Mutating a minibinder against a START-like domain-containing protein

The target is a START-like domain-containing protein from Bacteroidaceae, possibly a single domain of it.

Target sequence: MESMKKKIRIEYPLNPASGSILWGAISTPSGLQRWFADNVSKINKTYTFKWGKTETRNAEILNQRTESFIRFHWIDDDPKTYFELKIHYNELTKDHLLEVTDFAIPGEEEDTRNLWNSQIEILRRICGV

Starting binder: GFDSMSRSQLRKEVRRLIRAIKKVVREYRRRNGGSGPDLLFLKLTRDFLRAYLFVRRRGLANISASQLRAIARELQQLYRRIVAALASQ

Predicted structure:
Amino acid sequence: MESMKKKIRIEYPLNPASGSILWGAISTPSGLQRWFADNVSKINKTYTFKWGKTETRNAEILNQRTESFIRFHWIDDDPKTYFELKIHYNELTKDHLLEVTDFAIPGEEEDTRNLWNSQIEILRRICGV
Amino acid sequence: GFDSMSRSQLRKEVRRLIRAIKKVVREYRRRNGGSGPDLLFLKLTRDFLRAYLFVRRRGLANISASQLRAIARELQQLYRRIVAALASQ
Repeated sequence: MESMKKKIRIEYPLNPASGSILWGAISTPSGLQRWFADNVSKINKTYTFKWGKTETRNAEILNQRTESFIRFHWIDDDPKTYFELKIHYNELTKDHLLEVTDFAIPGEEEDTRNLWNSQIEILRRICGV
Repeated sequence: GFDSMSRSQLRKEVRRLIRAIKKVVREYRRRNGGSGPDLLFLKLTRDFLRAYLFVRRRGLANISASQLRAIARELQQLYRRIVAALASQ
């Protein structure tokens, strides 16, 4: 039985990069397919994510703001849950900060963070950030 | 192969593969601790962590033989690819 999920928040400092390049990487199927999942497609408002040969999940966009954030809801998950990718920009340093918000099953927080760490490291490599 | 395994044998095999993959991931990180991770390794690790979390969330006792077979094949492929990445560095 699934227990109430816990919100987790992870901040990733990124090197200076084009905000539009970073936005494309976190918000579009072709961008997300480079780092977040093996295959990403979109039909209407629904994103389909595939990992390996055994996992497919569907998400819908709850809200977004161009070059700022995108929030997804896994259709198969508790309606109160989401995951969010949010870009913060520091005008002084010209650095971006990527803030990830997710929900984890109690006892899976560390593994959920490890998964995000792995995904963001791929993002860093493909975008030079 | 996996086609001939019972559900119980498949659960044992999935556990074995998860342990084996954790071991080779640790070895890769030990060898590459001072340098940036290889992109292929990062993608293989992500896919492993997705599969591992799926198994943990559902519980091995609650996964069908058909799904266990698919998971075992995927884990075996991930294992082989991680070992190949280790060997090629």

All structures and binding outcomes described here come from computation, and none has been measured.

Round 1 combines Asp47→Tyr and Leu53→Val, both in the binder's second helix, and the variant ranks about level with the starting design. Asp47 sits near the target's Asp38, a pairing of negative charges that tyrosine removes as it settles against the target's Gly52. Leu53 rests on the target's Asp111 and Leu115, which the shorter valine hardly reaches. Relieved repulsion may offset lost packing, or neither may matter much. The starting design remains the best design so far.

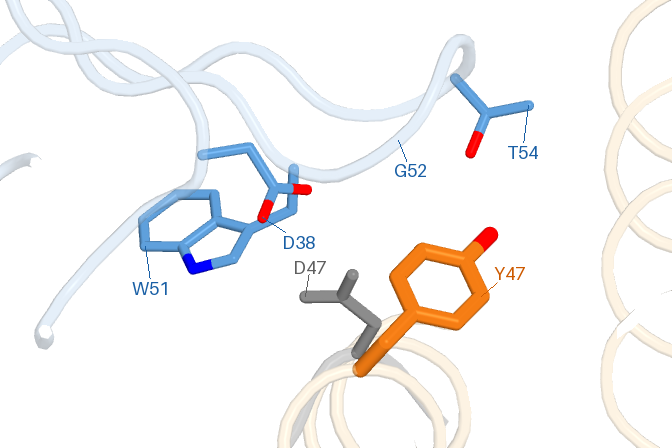
Asp47→Tyr near the target's Asp38, Trp51, Gly52 and Thr54, with the old side chain in gray, the new one in orange and target residues in blue. Here and below, any dashes link polar atoms that lie close in one sampled model; the text follows the consensus of the predictions, so the two can differ.

Round 2 tries Gly36→Trp in the loop before the second helix and Arg50→Leu within that helix. Computed binding is essentially unchanged. The tryptophan adds packing on the target's Glu121 and a backbone hydrogen bond to its Arg125. Leucine keeps the old arginine's contact with the target's Trp51 and Leu115, but gives up both a salt bridge to Glu55 and a repulsive approach to the target's Arg57. Nonpolar contact may be the useful part of position 50, though the tryptophan could be masking a loss. Neither mutation is kept.

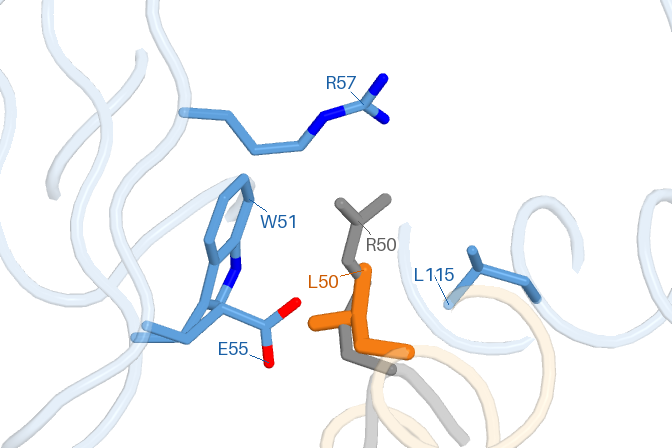
Arg50→Leu beside the target's Trp51, Glu55, Arg57 and Leu115.

In round 3, Arg46→Trp in the second helix and Ile71→Gln in the third make the design rank far lower. Arg46 normally hydrogen-bonds to the backbone of the target's Trp35, pairs with its Asp38, and lies against its Phe36, Ala37, Gln119 and Ile122. Ile71 leans on the target's Thr54. The variant cannot be placed reliably on the target, so there are no new contacts to read. A rigid indole may fit poorly where a flexible arginine lay, and glutamine replaces a hydrophobic contact with a polar group, but either could be responsible.

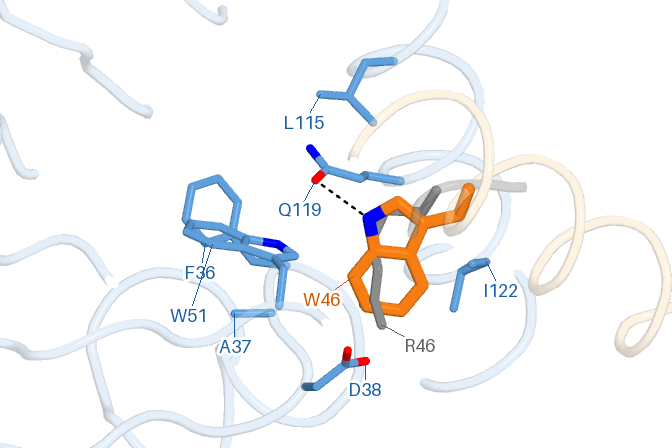
Arg46→Trp with the target's Phe36, Ala37, Asp38, Trp51, Leu115, Gln119 and Ile122.

Round 4 makes two conservative mutations, Leu39→Ile and Glu74→Asp, and the ranking holds steady. Near the start of the second helix, isoleucine covers the same helical patch of the target as leucine: Ile122, Arg125 and Ile126. In the third helix, aspartate loses contact with the target's Gly52 but keeps the hydrogen bond to its Thr54. Preserving the chemistry seems to preserve the fit, and the starting design stays.

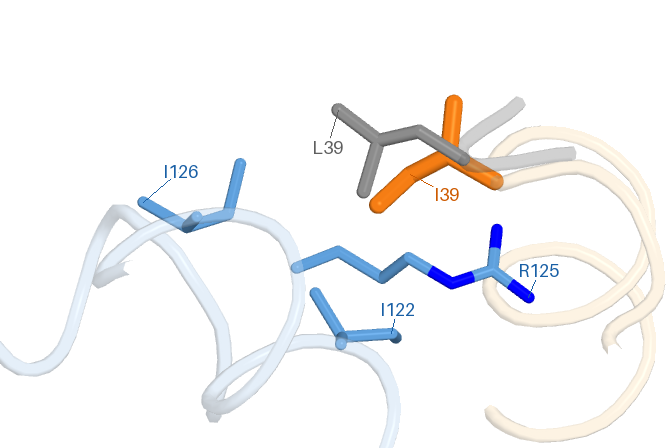
Leu39→Ile against the target's Ile122, Arg125 and Ile126.

Round 5 tests Arg46→Asn alone, with no appreciable change in predicted binding. The links to the target's Trp35 and Asp38 disappear, and the shorter asparagine instead hydrogen-bonds to the target's Ser118 while still touching its Ile122. The salt bridge is evidently dispensable here, perhaps because another polar interaction takes its place. Arginine is retained.

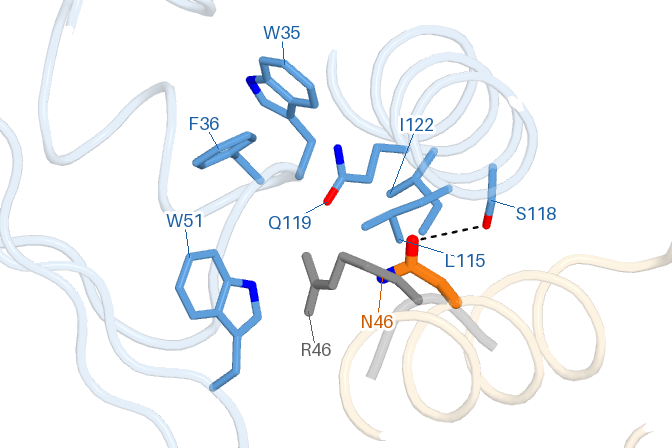
Arg46→Asn among the target's Trp35, Phe36, Trp51, Leu115, Ser118, Gln119 and Ile122.

Round 6 introduces Ile71→Phe, and computed binding goes down sharply. Isoleucine packs against Thr54, on a strand of the target, whereas phenylalanine finds no stable partner there. So small a lost contact does not fully explain so large a drop. The ring may disturb how the third helix sits, which would make shape as important as hydrophobicity. The result also means that the mutation at 71 could have contributed to round 3.

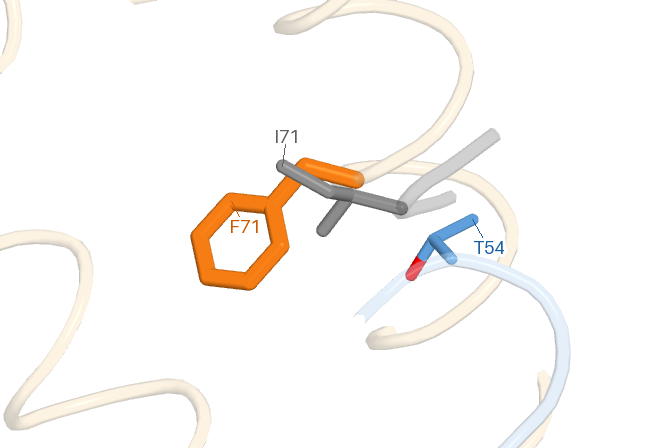
Ile71→Phe next to the target's Thr54.

With Arg56→Phe, near the end of the second helix, round 7 ranks much lower than the best design so far. Arginine donates a hydrogen bond to the backbone of the target's Gly107 and forms a salt bridge with its Asp111. Phenylalanine can do neither and simply lies against the target's Glu108. This acidic corner appears to favor a positively charged hydrogen-bond donor.

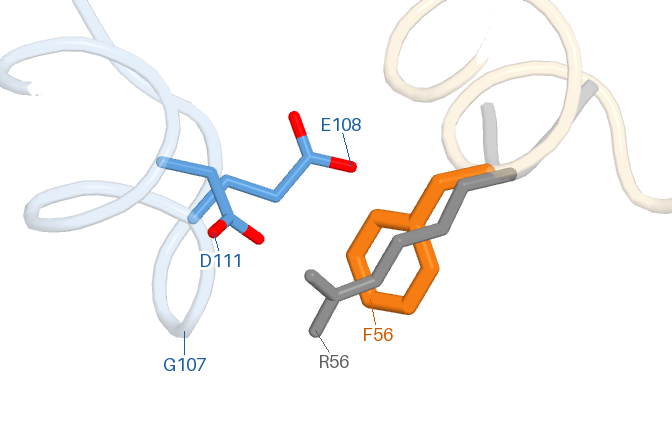
Arg56→Phe facing the target's Gly107, Glu108 and Asp111.

Round 8 pairs Arg57→Lys with Glu74→Met and is predicted to weaken binding. The binder's Arg57 touches the target's Ile105 and lies close to the target's own Arg57. Lysine keeps the Ile105 contact and adds a backbone hydrogen bond with the target's Glu108, but meets another positive charge in the target's Lys5. Methionine at 74 loses the glutamate's contacts with the target's Gly52 and Thr54. That loss is a plausible cause, although the pair cannot be separated.

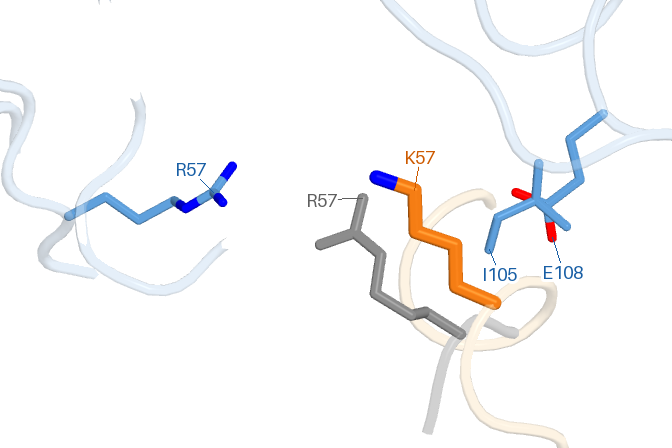
Arg57→Lys near the target's Arg57, Ile105 and Glu108.

Round 9 brings Leu39→Arg and Glu74→Thr, and the design ranks lower. Arginine at 39 leaves the target's Ile122 and Ile126 and only grazes its Arg125, while the binder's Lys43 and Arg46 also lose contact with Ile122. Threonine at 74 has no lasting target contact. A charged group is a poor match for two isoleucines beside an arginine, but the loss at 74 may count as well.

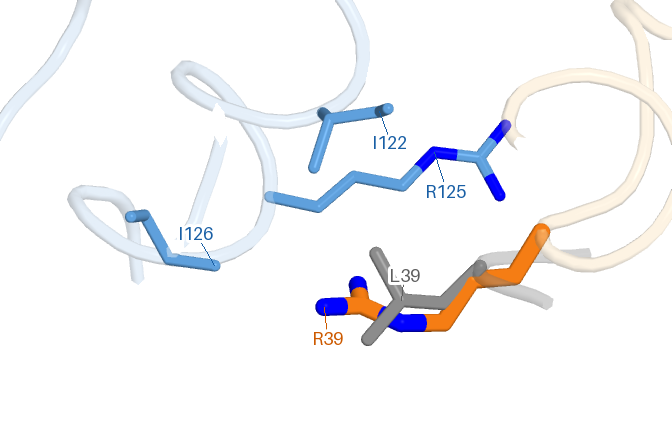
Leu39→Arg by the target's Ile122, Arg125 and Ile126.

Leu49→His, in round 10, leaves computed binding about where it was. From the middle of the second helix, histidine rests on the target's Asn114 and Leu115 just as leucine does. This partly polar surface seems to accept either. The binder's Glu74 loses its hydrogen bond to the target's Thr54, as it also does in rounds 1 and 5 with no net cost, so that bond alone is unlikely to explain rounds 8 and 9. Leucine stays.

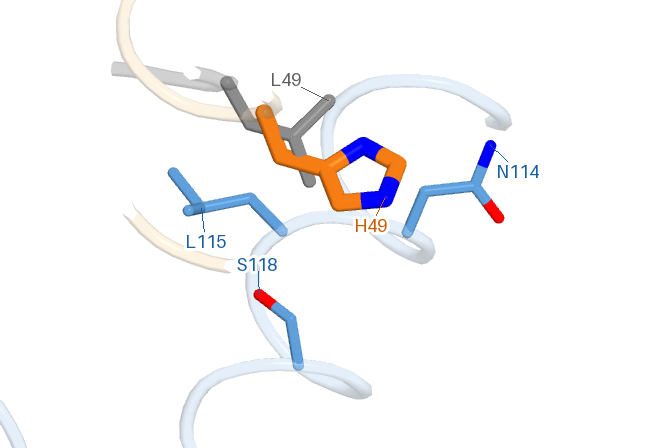
Leu49→His alongside the target's Asn114, Leu115 and Ser118.

Round 11 combines Leu39→Gln and Arg57→Leu, which are predicted to weaken binding greatly. No dependable bound arrangement emerges, so only the old contacts offer clues. Glutamine puts a polar group where leucine covered the target's Ile122 and Ile126, and the binder's position 57, beside the target's Ile105, loses its charge. Together with rounds 4 and 9, this suggests that position 39 prefers an aliphatic side chain, though it is never mutated alone.

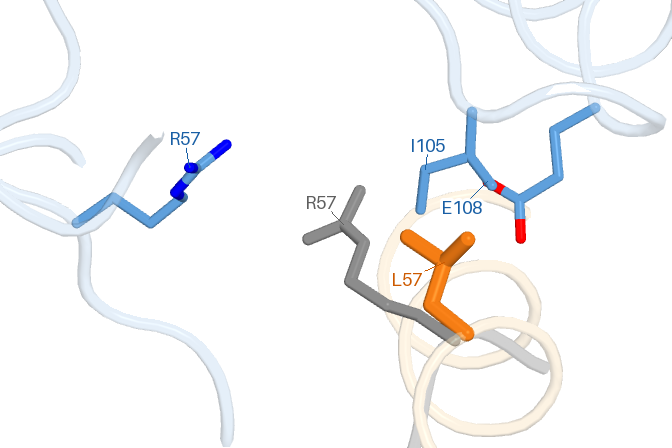
Arg57→Leu, overlaid on the earlier design's pose, with the target's Arg57, Ile105 and Glu108.

In round 12, Arg56→Tyr sends computed binding far down. Like phenylalanine, tyrosine lies on the target's Glu108 and gives up the interactions with its Gly107 and Asp111. Adding a hydroxyl to the ring does not restore them, supporting the inference that arginine's charge and flexible reach suit this site.

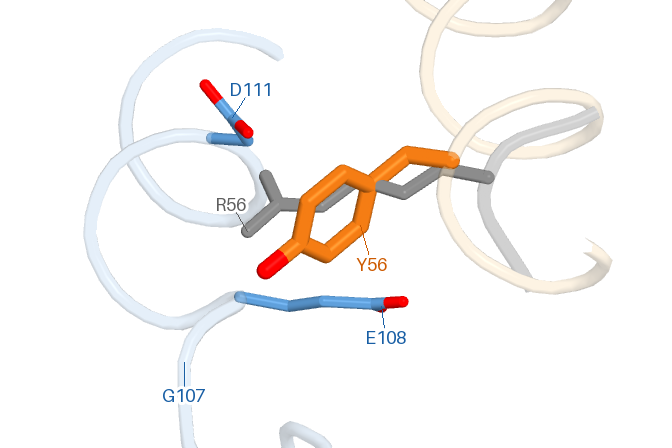
Arg56→Tyr with the target's Gly107, Glu108 and Asp111.

Round 13 makes Ala51→Ile in the second helix, and the variant ranks higher, becoming the best design so far. Alanine has no consistent target contact, and isoleucine merely brushes the target's Thr54. Elsewhere, the binder's Arg46 shifts from the target's Ala37 to its Leu115, and the binder's Lys22 takes over the Asp111 salt bridge from Arg56. Similar shifts occur in round 2 without benefit, so the contacts do not explain the gain well. The larger side chain may steady the binder's helices. Ile51 is carried forward, and its success shows that Arg56 need not pair with Asp111 in particular.

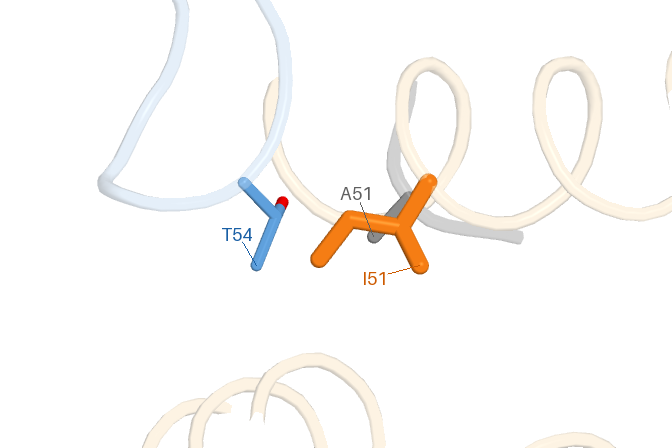
Ala51→Ile near the target's Thr54.

Round 14 adds Arg57→Gly to this design, and it ranks about the same. Here the binder's Arg57 forms a salt bridge with the target's Glu55 and lies against the target's Ile105 and like-charged Arg57. Glycine retains only a faint touch on Ile105. Attraction and repulsion may roughly cancel, and the small effect of removing this side chain points suspicion toward the partner mutations in rounds 8 and 11. Glycine is not adopted.

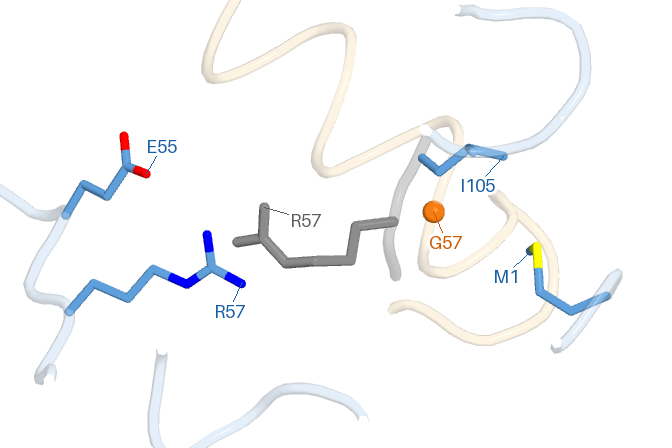
Arg57→Gly with the target's Met1, Glu55, Arg57 and Ile105.

Round 15 tries Arg46→Leu with Phe54→Tyr, both in the second helix, and predicted binding falls steeply. Leucine still touches the target's Leu115 and Gln119 but loses its Trp35, Asp38 and Ile122. Tyrosine leaves the target's Glu55, where phenylalanine rested, and scarcely meets its Thr54. Unlike asparagine, leucine offers no replacement hydrogen bond, which may matter, though the tyrosine could share the blame.

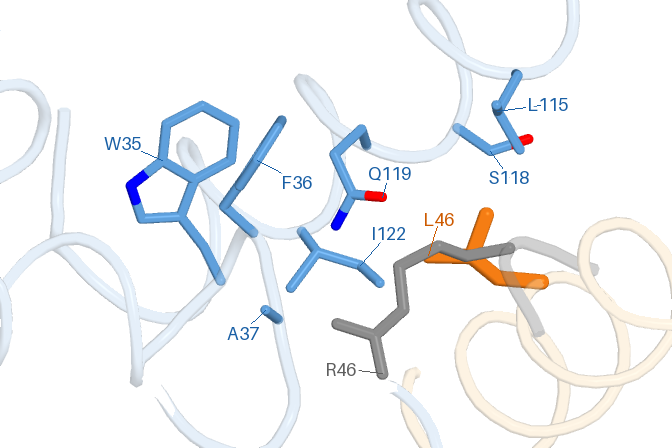
Arg46→Leu amid the target's Trp35, Phe36, Ala37, Leu115, Ser118, Gln119 and Ile122.

Arg46→Ala and Leu49→Met make up round 16, which ranks far below the best design so far. Alanine only skims the target's Leu115, Ser118 and Gln119. Methionine keeps contact with the target's Asp111 and Leu115 but not its Asn114, and the binder's Arg50 loses its salt bridge to the target's Glu55. Since position 49 tolerates histidine, the emptied site at 46 is the likelier cause, though this is unproven.

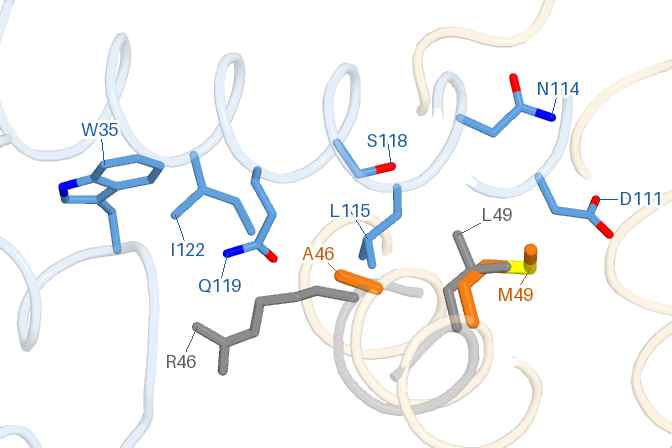
Arg46→Ala and Leu49→Met with the target's Trp35, Asp111, Asn114, Leu115, Ser118, Gln119 and Ile122.

Round 17 pairs Leu42→Ser with Phe54→His in the second helix and is predicted to strengthen binding. Leucine touches the target's Glu121, Ile122 and Arg125, whereas serine touches only Glu121. Meanwhile, the binder's Leu39 gains contact with the target's Arg125 and Ile126, and its Thr45 with the target's Ser118. Histidine stays on the target's Glu55. A smaller residue at 42 may let the helix settle closer, and a polar ring may suit glutamate better, but neither mutation can be credited alone. Both are kept.

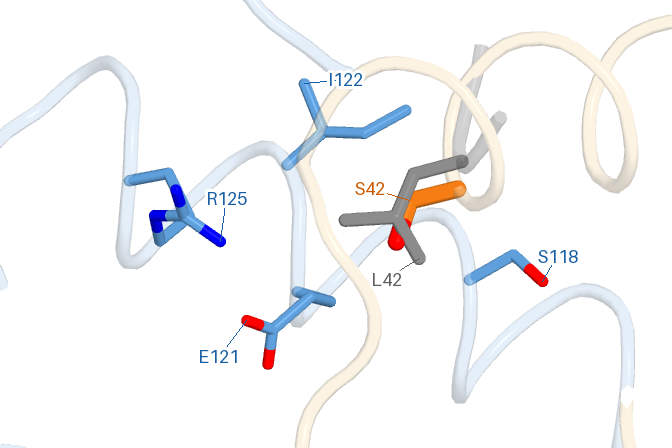
Leu42→Ser beside the target's Ser118, Glu121, Ile122 and Arg125.

This is the best design overall. With Leu42→Ser, Ala51→Ile and Phe54→His, it ranks far higher than the start and has a confidently predicted interface.

Final binder: GFDSMSRSQLRKEVRRLIRAIKKVVREYRRRNGGSGPDLLFSKLTRDFLRIYLHVRRRGLANISASQLRAIARELQQLYRRIVAALASQ

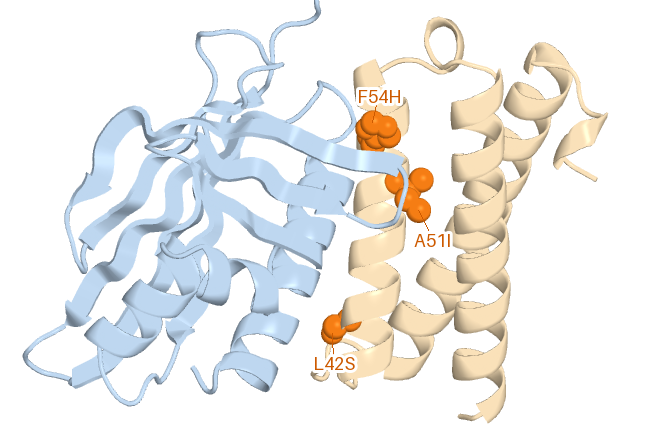
The whole final complex, with the target in pale blue, the binder in pale orange and side chains that differ from the start as orange spheres.

The predictions favor a binder whose second helix lies along the target's helical surface from Asp111 to Ile126. They favor leucine or isoleucine at binder position 39, over the target's Ile122 and Ile126, and a polar hydrogen-bonding side chain at 46, either arginine reaching the target's Trp35 and Asp38 or asparagine reaching its Ser118. Binder residues 49, 50 and 53 cover the target's Leu115 with some latitude in side chain. Arginine is favored at binder position 56, which in the final design pairs with the target's Glu108 while the binder's Lys22 pairs with Asp111. Near the target's Thr54, the favored binder residues are Ile51, Ile71 and an acidic residue at 74. Ser42 and His54 are favored as a pair, while position 57 can lose its side chain at little predicted cost.

The clearest things to avoid in the binder are aromatic rings at 56 and phenylalanine at 71. On the less certain evidence of paired mutations, the predictions also disfavor polar or charged residues at 39, tryptophan, leucine or alanine at 46, and methionine or threonine at 74.